Target, a coiled coil domain-containing protein from Desulfuromonadia: MDRKEAYREKLDAQLKELKAKIDQLENRVSSLSADAKAELVKDIHDLRKRKMIVREKWNELQKAGGEAWDAMREGVEKATAELKESLEKVISRFK

Starting binder, a 122-residue nanobody: EVQLVESGGGVVQPGRSLRLSCAASGFYILLWELHWVRQAPGKGLEWIGNISLDGKKNYNPSLKSLVTISRDDSTNTLYLQMNSLRAEDTAIYYCARSDEDPPHDIDLFDSWGKGTLVTVSS

The two are predicted to dock like this:
């Protein structure tokens, strides 16, 4: 298995896991007070936008080669880390 | 329960305009991407367009000049405005839901309405 394929499989697994956690947050919305509901909906919206950005960067990375691949991979990793951090903050606020 | 219900179809004369509605329930359309898709008699599914999570509107290039998609978050409703209708626009019109990472194959969208029939006939 080459490095690009191994990285592809890793990222796909990470995004599936993050999607599942975001979906679990959305499932909680109906059980919240009006104020908490509005706050969580905004947080989920931001999380889904961040995930969309990661996927867009990932799609561009799949087309890249050479030196461009390494730079774009770093961008994907940074965006993924920011998504994870934001998700954990939201989860901790609604525990 | 996730539900999508299209309405506004019917028989319309060529050259006229028509606005379709898709009422969503069981979820907030703000958090998802919604699409319009149609299927003419004997044909496959044809993607019309969507509104992305960030509010950007995307259209099938072949239909771009004929359609406008909009949504109203306060009523949880998606709309399709169609202008200068032609006989070939006769189809069942569906709304469908995907997350922010929609599948390439539109058959695989997450949830679908039952559709509303538009017939363009003199």
């Amino acid at each position: 298995m080459d490095r690009k394929e191994a990285y592809r499989e890793k990222l796909d697994a990470q995004l599936k896991e993050l999607k599942a956690k975001i979906d679990q947050l959305e499932n909680r919305v109906s059980s919240l007070s009006a104020d908490a509901k509005a706050e969580l909906v905004k947080d989920i919206h931001d999380l889904r936008k961040r995930k969309m950005i990661v996927r867009e960067k990932w799609n561009e990375l799949q087309k890249a080669g050479g030196e461009a691949w390494d730079a774009m991979r770093e961008g994907v990793e940074k965006a993924t880390a920011e998504l994870k951090e934001s998700l954990e903050k939201v989860i901790s606020r609604f525990k | 329960e996730v539900q999508l219900v299209e309405s506004g179809g019917g028989v319309v004369q060529p050259g006229r305009s028509l606005r379709l509605s898709c009422a969503a329930s069981g979820f907030y359309i703000l958090l998802w991407e919604l699409h319009w898709v149609r299927q003419a008699p004997g044909k496959g599914l044809e993607w019309i367009g969507n509104i992305s999570l960030d509010g950007k509107k995307n259209y099938n290039p072949s239909l771009k000049s004929l359609v406008t998609i909009s949504r109203d978050d306060s009523t949880n409703t998606l709309y399709l405005q169609m202008n200068s209708l032609r006989a070939e626009d006769t189809a069942i019109y569906y709304c469908a839901r995907s997350d922010e990472d929609p599948p390439h194959d539109i058959d695989l969208f997450d949830s679908w309405g039952k559709g509303t029939l538009v017939t363009v006939s003199s």

The site is helical and rich in positive charge. The binder's CDR1 loop lies against target E26, V29, V41, I44 and H45. CDR2 meets target H45, R48, K49 and M52, while acidic residues in CDR3 face target K19, R48, K51 and R55. Numbering is sequential along each chain and follows no antibody scheme.

Every structure and binding effect here is a computational prediction, not a measurement. Each round makes swaps in the binder and compares the result with the baseline, the best design so far.

## Round 1: CDR1 and CDR3

Q: Assess whether L30D/W32Y/E100D/D101N damages binding to the target.

A: It does; predicted binding suffers greatly. In the baseline, binder L30 rests on target H45, W32 hydrogen-bonds to target E26, and E100 and D101 form salt bridges. The variant cannot be placed reliably on the target, and no single swap can be blamed.

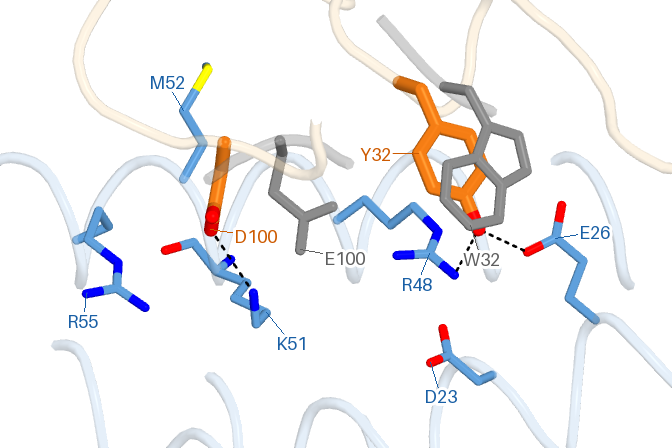
E100D and W32Y near target E26, R48 and K51, with old side chains gray, new ones orange and target residues blue. Throughout, dashed lines are the polar contacts of just the one model drawn; only those that persist from model to model count as bonds in the text.

## Round 2: Positions 30 and 99

Q: What is your best estimate: does L30T/D99F strengthen, weaken or preserve binding?

A: Weakens it sharply, by this estimate. The swaps shorten the side chain against target H45 and replace an acid beside target K19 with a bulky ring. Either could be costly, but there is no dependable pose to tell them apart.

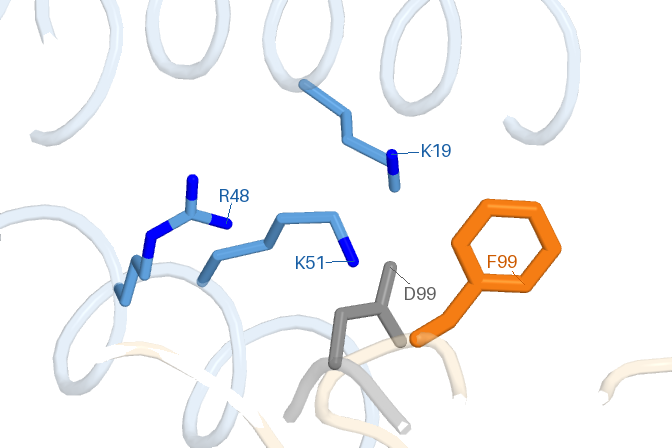
D99F with target K19, R48 and K51.

## Round 3: Positions 31 and 99

Q: Before I put L31Y/D99T on the order sheet, does it hurt binding?

A: Yes, predicted binding suffers badly. Binder L31 nestles among target E26, V41, I44 and H45, where tyrosine may be too large. D99T also removes a charge near target K19, and the new pose is uncertain, so crowding is only one possibility.

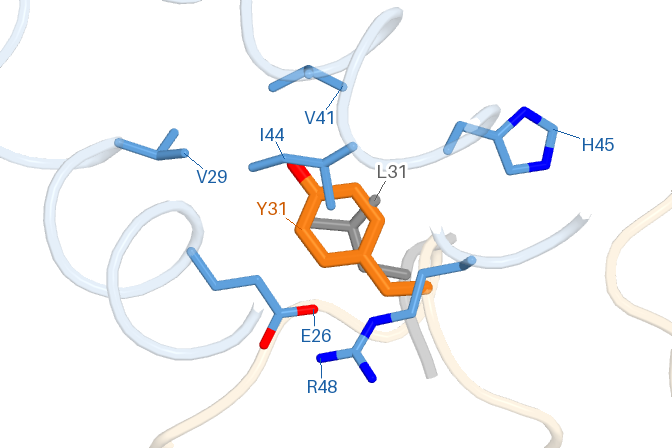
L31Y among target E26, V41, I44 and H45.

## Round 4: Position 32

Q: True or false: relative to the baseline, W32Y would favor binding.

A: True, and the predicted gain is large. Tyrosine keeps the packing and hydrogen bond that tryptophan makes with target E26. Elsewhere, the backbone of binder L31 gains a hydrogen bond to target R48, and binder D101 gains a salt bridge to target K51. The smaller ring may let the loops settle more closely. W32Y joins the baseline.

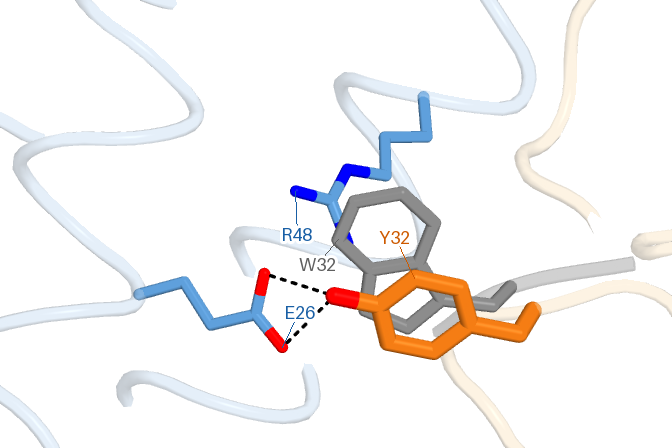
W32Y with target E26 and R48.

## Round 5: Position 52

Q: Assess whether S52N damages binding.

A: It doesn't; predicted binding is stable. Neither serine nor asparagine makes lasting contact with the target. Binder L30 picks up packing against target V41 without evident benefit, and the swap is not kept.

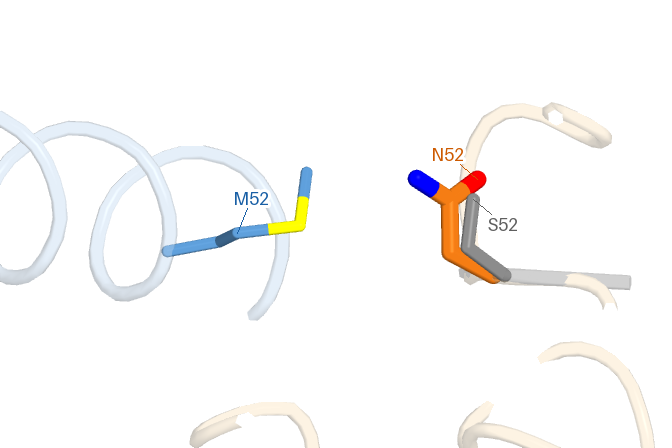
Binder S52N with target M52.

## Round 6: Positions 54 and 102

Q: Would you estimate that D54V/P102T strengthens, weakens or preserves binding?

A: Strengthens it, by this estimate. Binder D54 only grazes target K49, whereas valine packs against it, plausibly using the lysine's hydrocarbon stem. Binder position 102 stays off the target, and Y28 loses contact with target V29. Valine offers the more visible explanation, but neither swap is tested alone. Both enter the baseline.

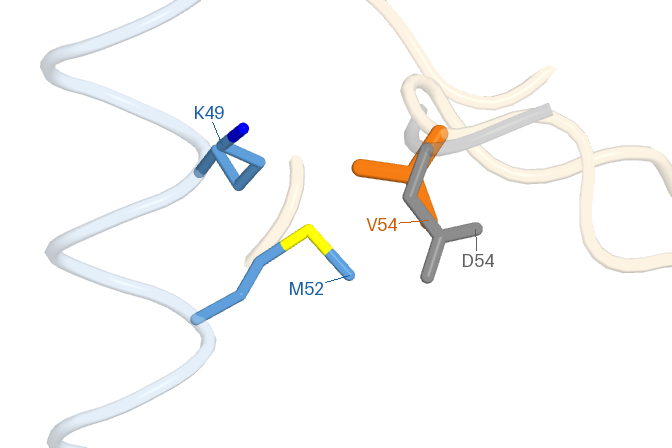
D54V with target K49 and M52.

## Round 7: All three loops

Q: Before I order Y28F/Y32F/L53D/D99A, tell me: does it hurt binding?

A: Yes, modelled binding falls steeply, and no reliable pose emerges. Y32F removes the hydroxyl available to target E26, and D99A removes a salt bridge to target K19. L53D puts a charge where leucine lies against target H45, R48 and M52. Any of these could contribute, as could Y28F.

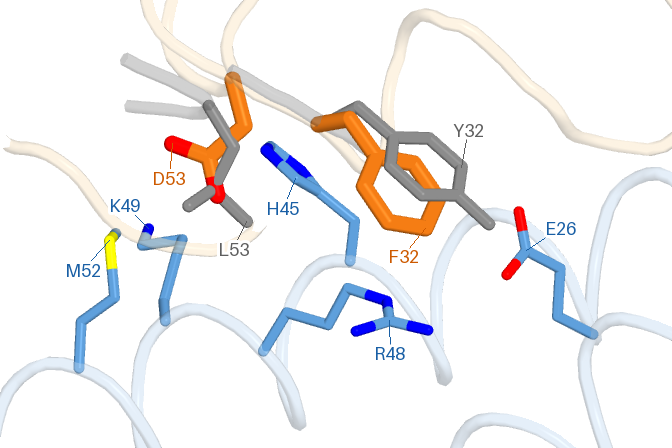
L53D and Y32F with target E26, H45, R48 and M52.

## Round 8: Position 30 and CDR3

Q: True or false: L30E/D101N/I106V/D107E would favor binding over the baseline.

A: False; it is predicted to disfavor binding. Binder E30 still meets target H45, and binder positions 106 and 107 remain outside the interface. N101 touches target R55 but cannot reproduce aspartate's salt bridges to target K51 and R55. That loss is a plausible cause, though it is not isolated.

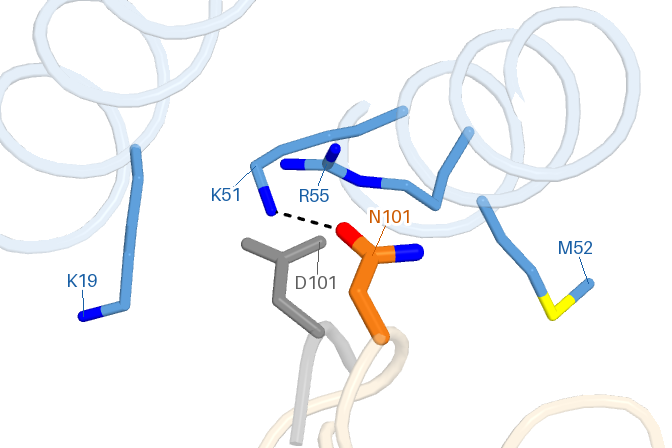
D101N with target K51, M52 and R55.

## Round 9: Position 103

Q: Assess whether P103K harms binding.

A: It doesn't; computed binding is about the same. Neither proline nor lysine engages the target consistently, which suggests a tolerant position. The baseline keeps proline.

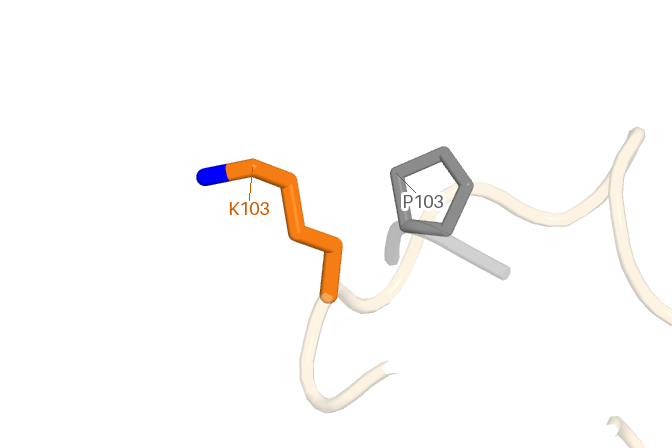
P103K, with no target residue close enough to be drawn.

## Round 10: Position 53

Q: Could you estimate whether L53W strengthens, weakens or preserves binding?

A: Weakens it greatly, by this estimate. Binder L53 fits against target H45, R48 and M52 while its backbone hydrogen-bonds to that histidine. Tryptophan instead lies against target V41, K42 and H45, without the backbone bond. Binder L30 and L31 lose their packing on target H45, and V54 leaves target K49. The large ring appears to shift the binder, and new hydrogen bonds elsewhere do not compensate.

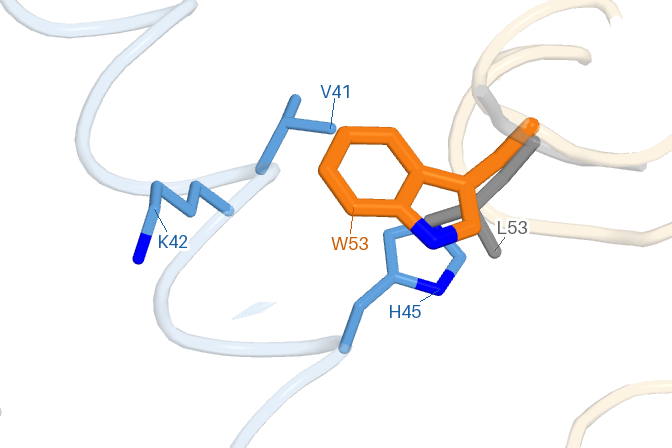
L53W with target V41, K42 and H45, the old binder laid onto the new pose.

## Round 11: Positions 28 and 30

Q: Before Y28T/L30D goes on the order sheet, does it hurt binding?

A: Yes, the predicted loss is severe. The binder side chains covering target V41 and H45 both become smaller and more polar. Lost packing is a reasonable guess, although the variant's placement is too uncertain to show it.

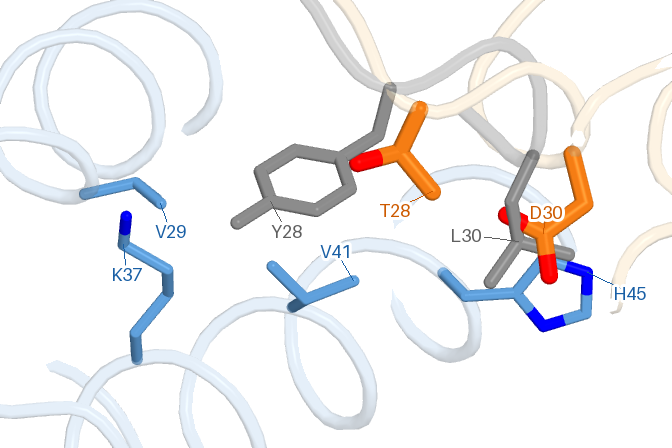
Y28T and L30D with target V29, K37, V41 and H45.

## Round 12: Positions 28 and 32

Q: True or false: compared with the baseline, Y28H/Y32A would favor binding.

A: False; it is expected to disfavor binding strongly. Binder H28 maintains contact with target V41, but A32 loses both the hydrogen bond and the packing with target E26. Binder E100 also gives up packing on target R48 and M52, pairing with target K19 close to the like charge of target D23. The missing ring at position 32 is the likelier cause, though the swaps come together.

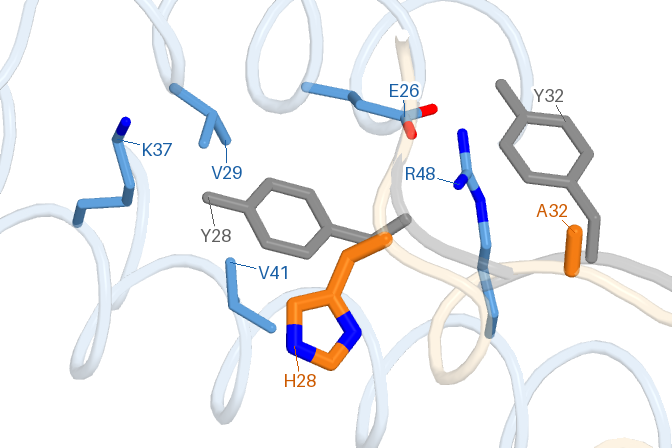
Y28H and Y32A with target E26, V41 and R48.

## Round 13: Alanine at 100

Q: Assess whether E100A damages binding.

A: It doesn't; predicted binding holds steady. Alanine gives up salt bridges to target R48 and K51 and only brushes R48 and M52. Binder D101 gains packing against target M52 and R55, which may compensate. Exposed salt bridges can also be worth little, since water competes for the charges. The baseline retains E100.

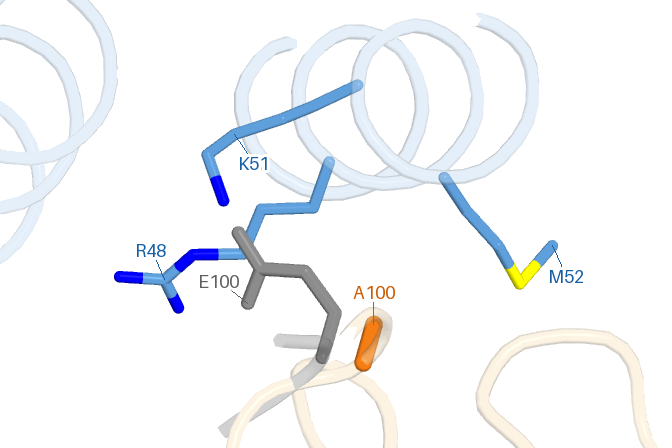
E100A with target R48, K51 and M52.

## Round 14: Glycine at 100

Q: By your best estimate, does E100G strengthen, weaken or preserve binding?

A: Weakens it, in the prediction. Glycine has no lasting contact with the target. Because alanine is tolerated, lost charge alone is an unlikely explanation. Glycine may make the loop too flexible or remove the last useful bit of packing.

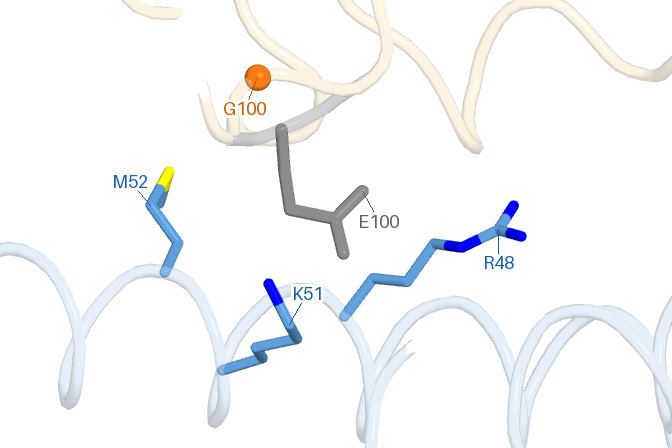
E100G with target R48, K51 and M52.

## Round 15: Asparagine at 32

Q: Before I order Y32N, does it hurt binding?

A: Yes, predicted binding drops sharply, leaving no trustworthy pose. Asparagine can form hydrogen bonds, but it probably lacks the reach and packing surface that tyrosine and tryptophan offer target E26.

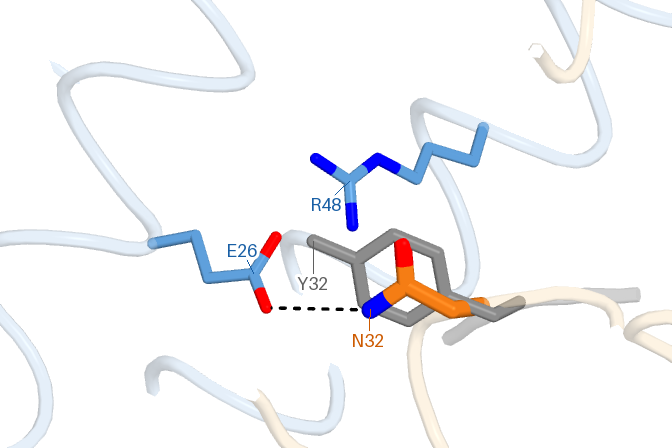
Y32N with target E26 and R48.

## Round 16: Position 30

Q: True or false: L30D alone would favor binding relative to the baseline.

A: False; it is predicted to disfavor binding heavily, and the binder finds no convincing placement. A short, charged aspartate seems a poor substitute for leucine against target H45. This swap could also account for much of the loss in rounds 1 and 11. Round 1 includes W32Y, showing how a helpful swap can be hidden in a group.

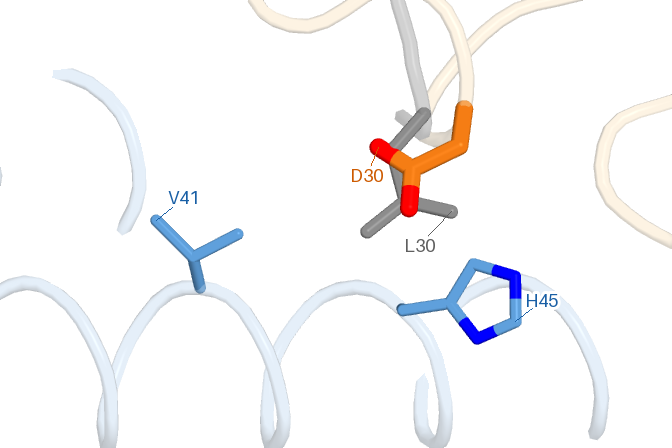
L30D with target V41 and H45.

## Round 17: CDR1 and CDR2

Q: Assess whether F27Y/L30D/L53M/V54T damages binding.

A: It does; modelled binding is far poorer and the pose is unreliable. The swaps alter binder residues beside target E26, H45, R48, K49 and M52. Since L30D is so costly alone, the result says little about the other three.

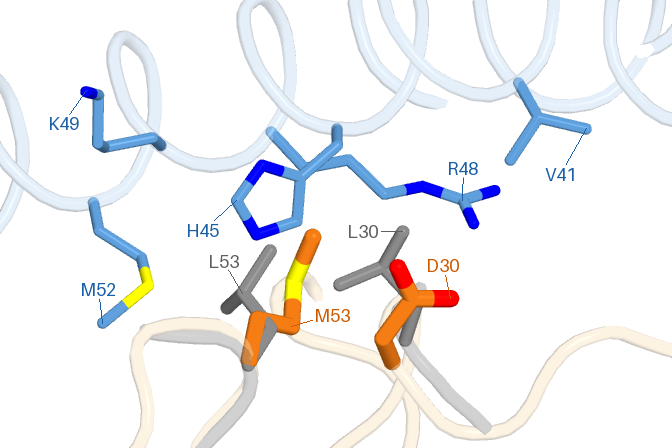
L53M and L30D near target V41, H45, R48 and M52, the variant laid onto the earlier design's pose.

## Round 18: Positions 30, 33, 103 and 104

Q: Could you estimate whether L30R/E33F/P103K/H104G strengthens, weakens or preserves binding?

A: Strengthens it, by this estimate. Binder F33 packs against target M52, which glutamate only skims, and an aromatic ring suits methionine's nonpolar side chain. Binder R30 keeps the contact with target H45, perhaps through its long stem. K103 just reaches target N59, while G104 stays clear of the target.

Binder Y32 also gains packing and a hydrogen bond with target R48. Against that, binder L31 and E100 lose some packing, and D99 approaches the like charge of target D23. No single swap can take the credit, and all four enter the baseline.

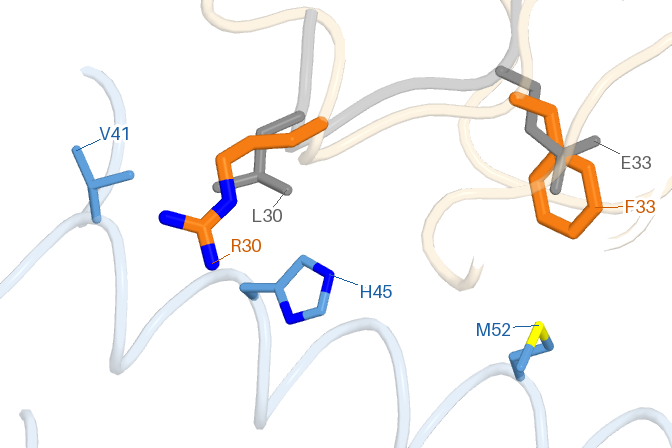
L30R and E33F with target V41, H45 and M52.

## What this target wants

The best design comes from round 18. It carries L30R/W32Y/E33F/D54V/P102T/P103K/H104G and is predicted to bind far better than the start, with a confidently modelled interface.

Final sequence: EVQLVESGGGVVQPGRSLRLSCAASGFYIRLYFLHWVRQAPGKGLEWIGNISLVGKKNYNPSLKSLVTISRDDSTNTLYLQMNSLRAEDTAIYYCARSDEDTKGDIDLFDSWGKGTLVTVSS

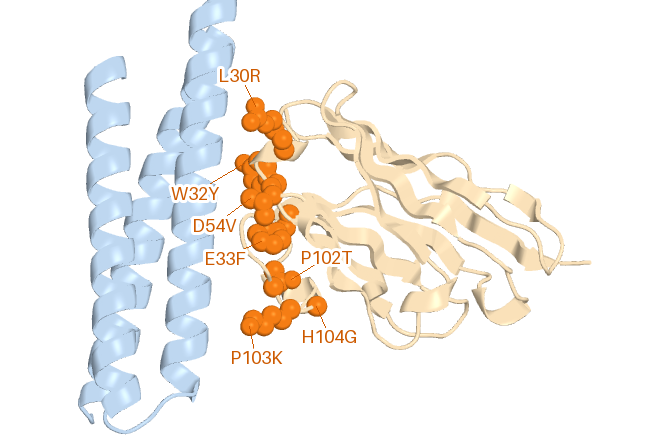
The whole final complex, with the target pale blue, the binder pale orange and side chains that differ from the start as orange spheres.

The predictions favor tyrosine at binder position 32, where it packs and hydrogen-bonds with target E26 and R48. This is the only gain traced to a single swap. Binder L31 and L53 provide the packing around target H45, supported by Y28 on target V41 and by leucine or arginine at position 30. Nonpolar F33 and V54 cover target M52 and K49, although each arrives with other swaps.

In CDR3, the favored designs keep acids facing target K19, K51 and R55. Individual salt bridges can be dispensable, as E100A suggests, and binder positions 52 and 103 tolerate the swaps tried.

The predictions argue against aspartate at binder position 30, a short side chain at 32, tryptophan at 53 and glycine at 100.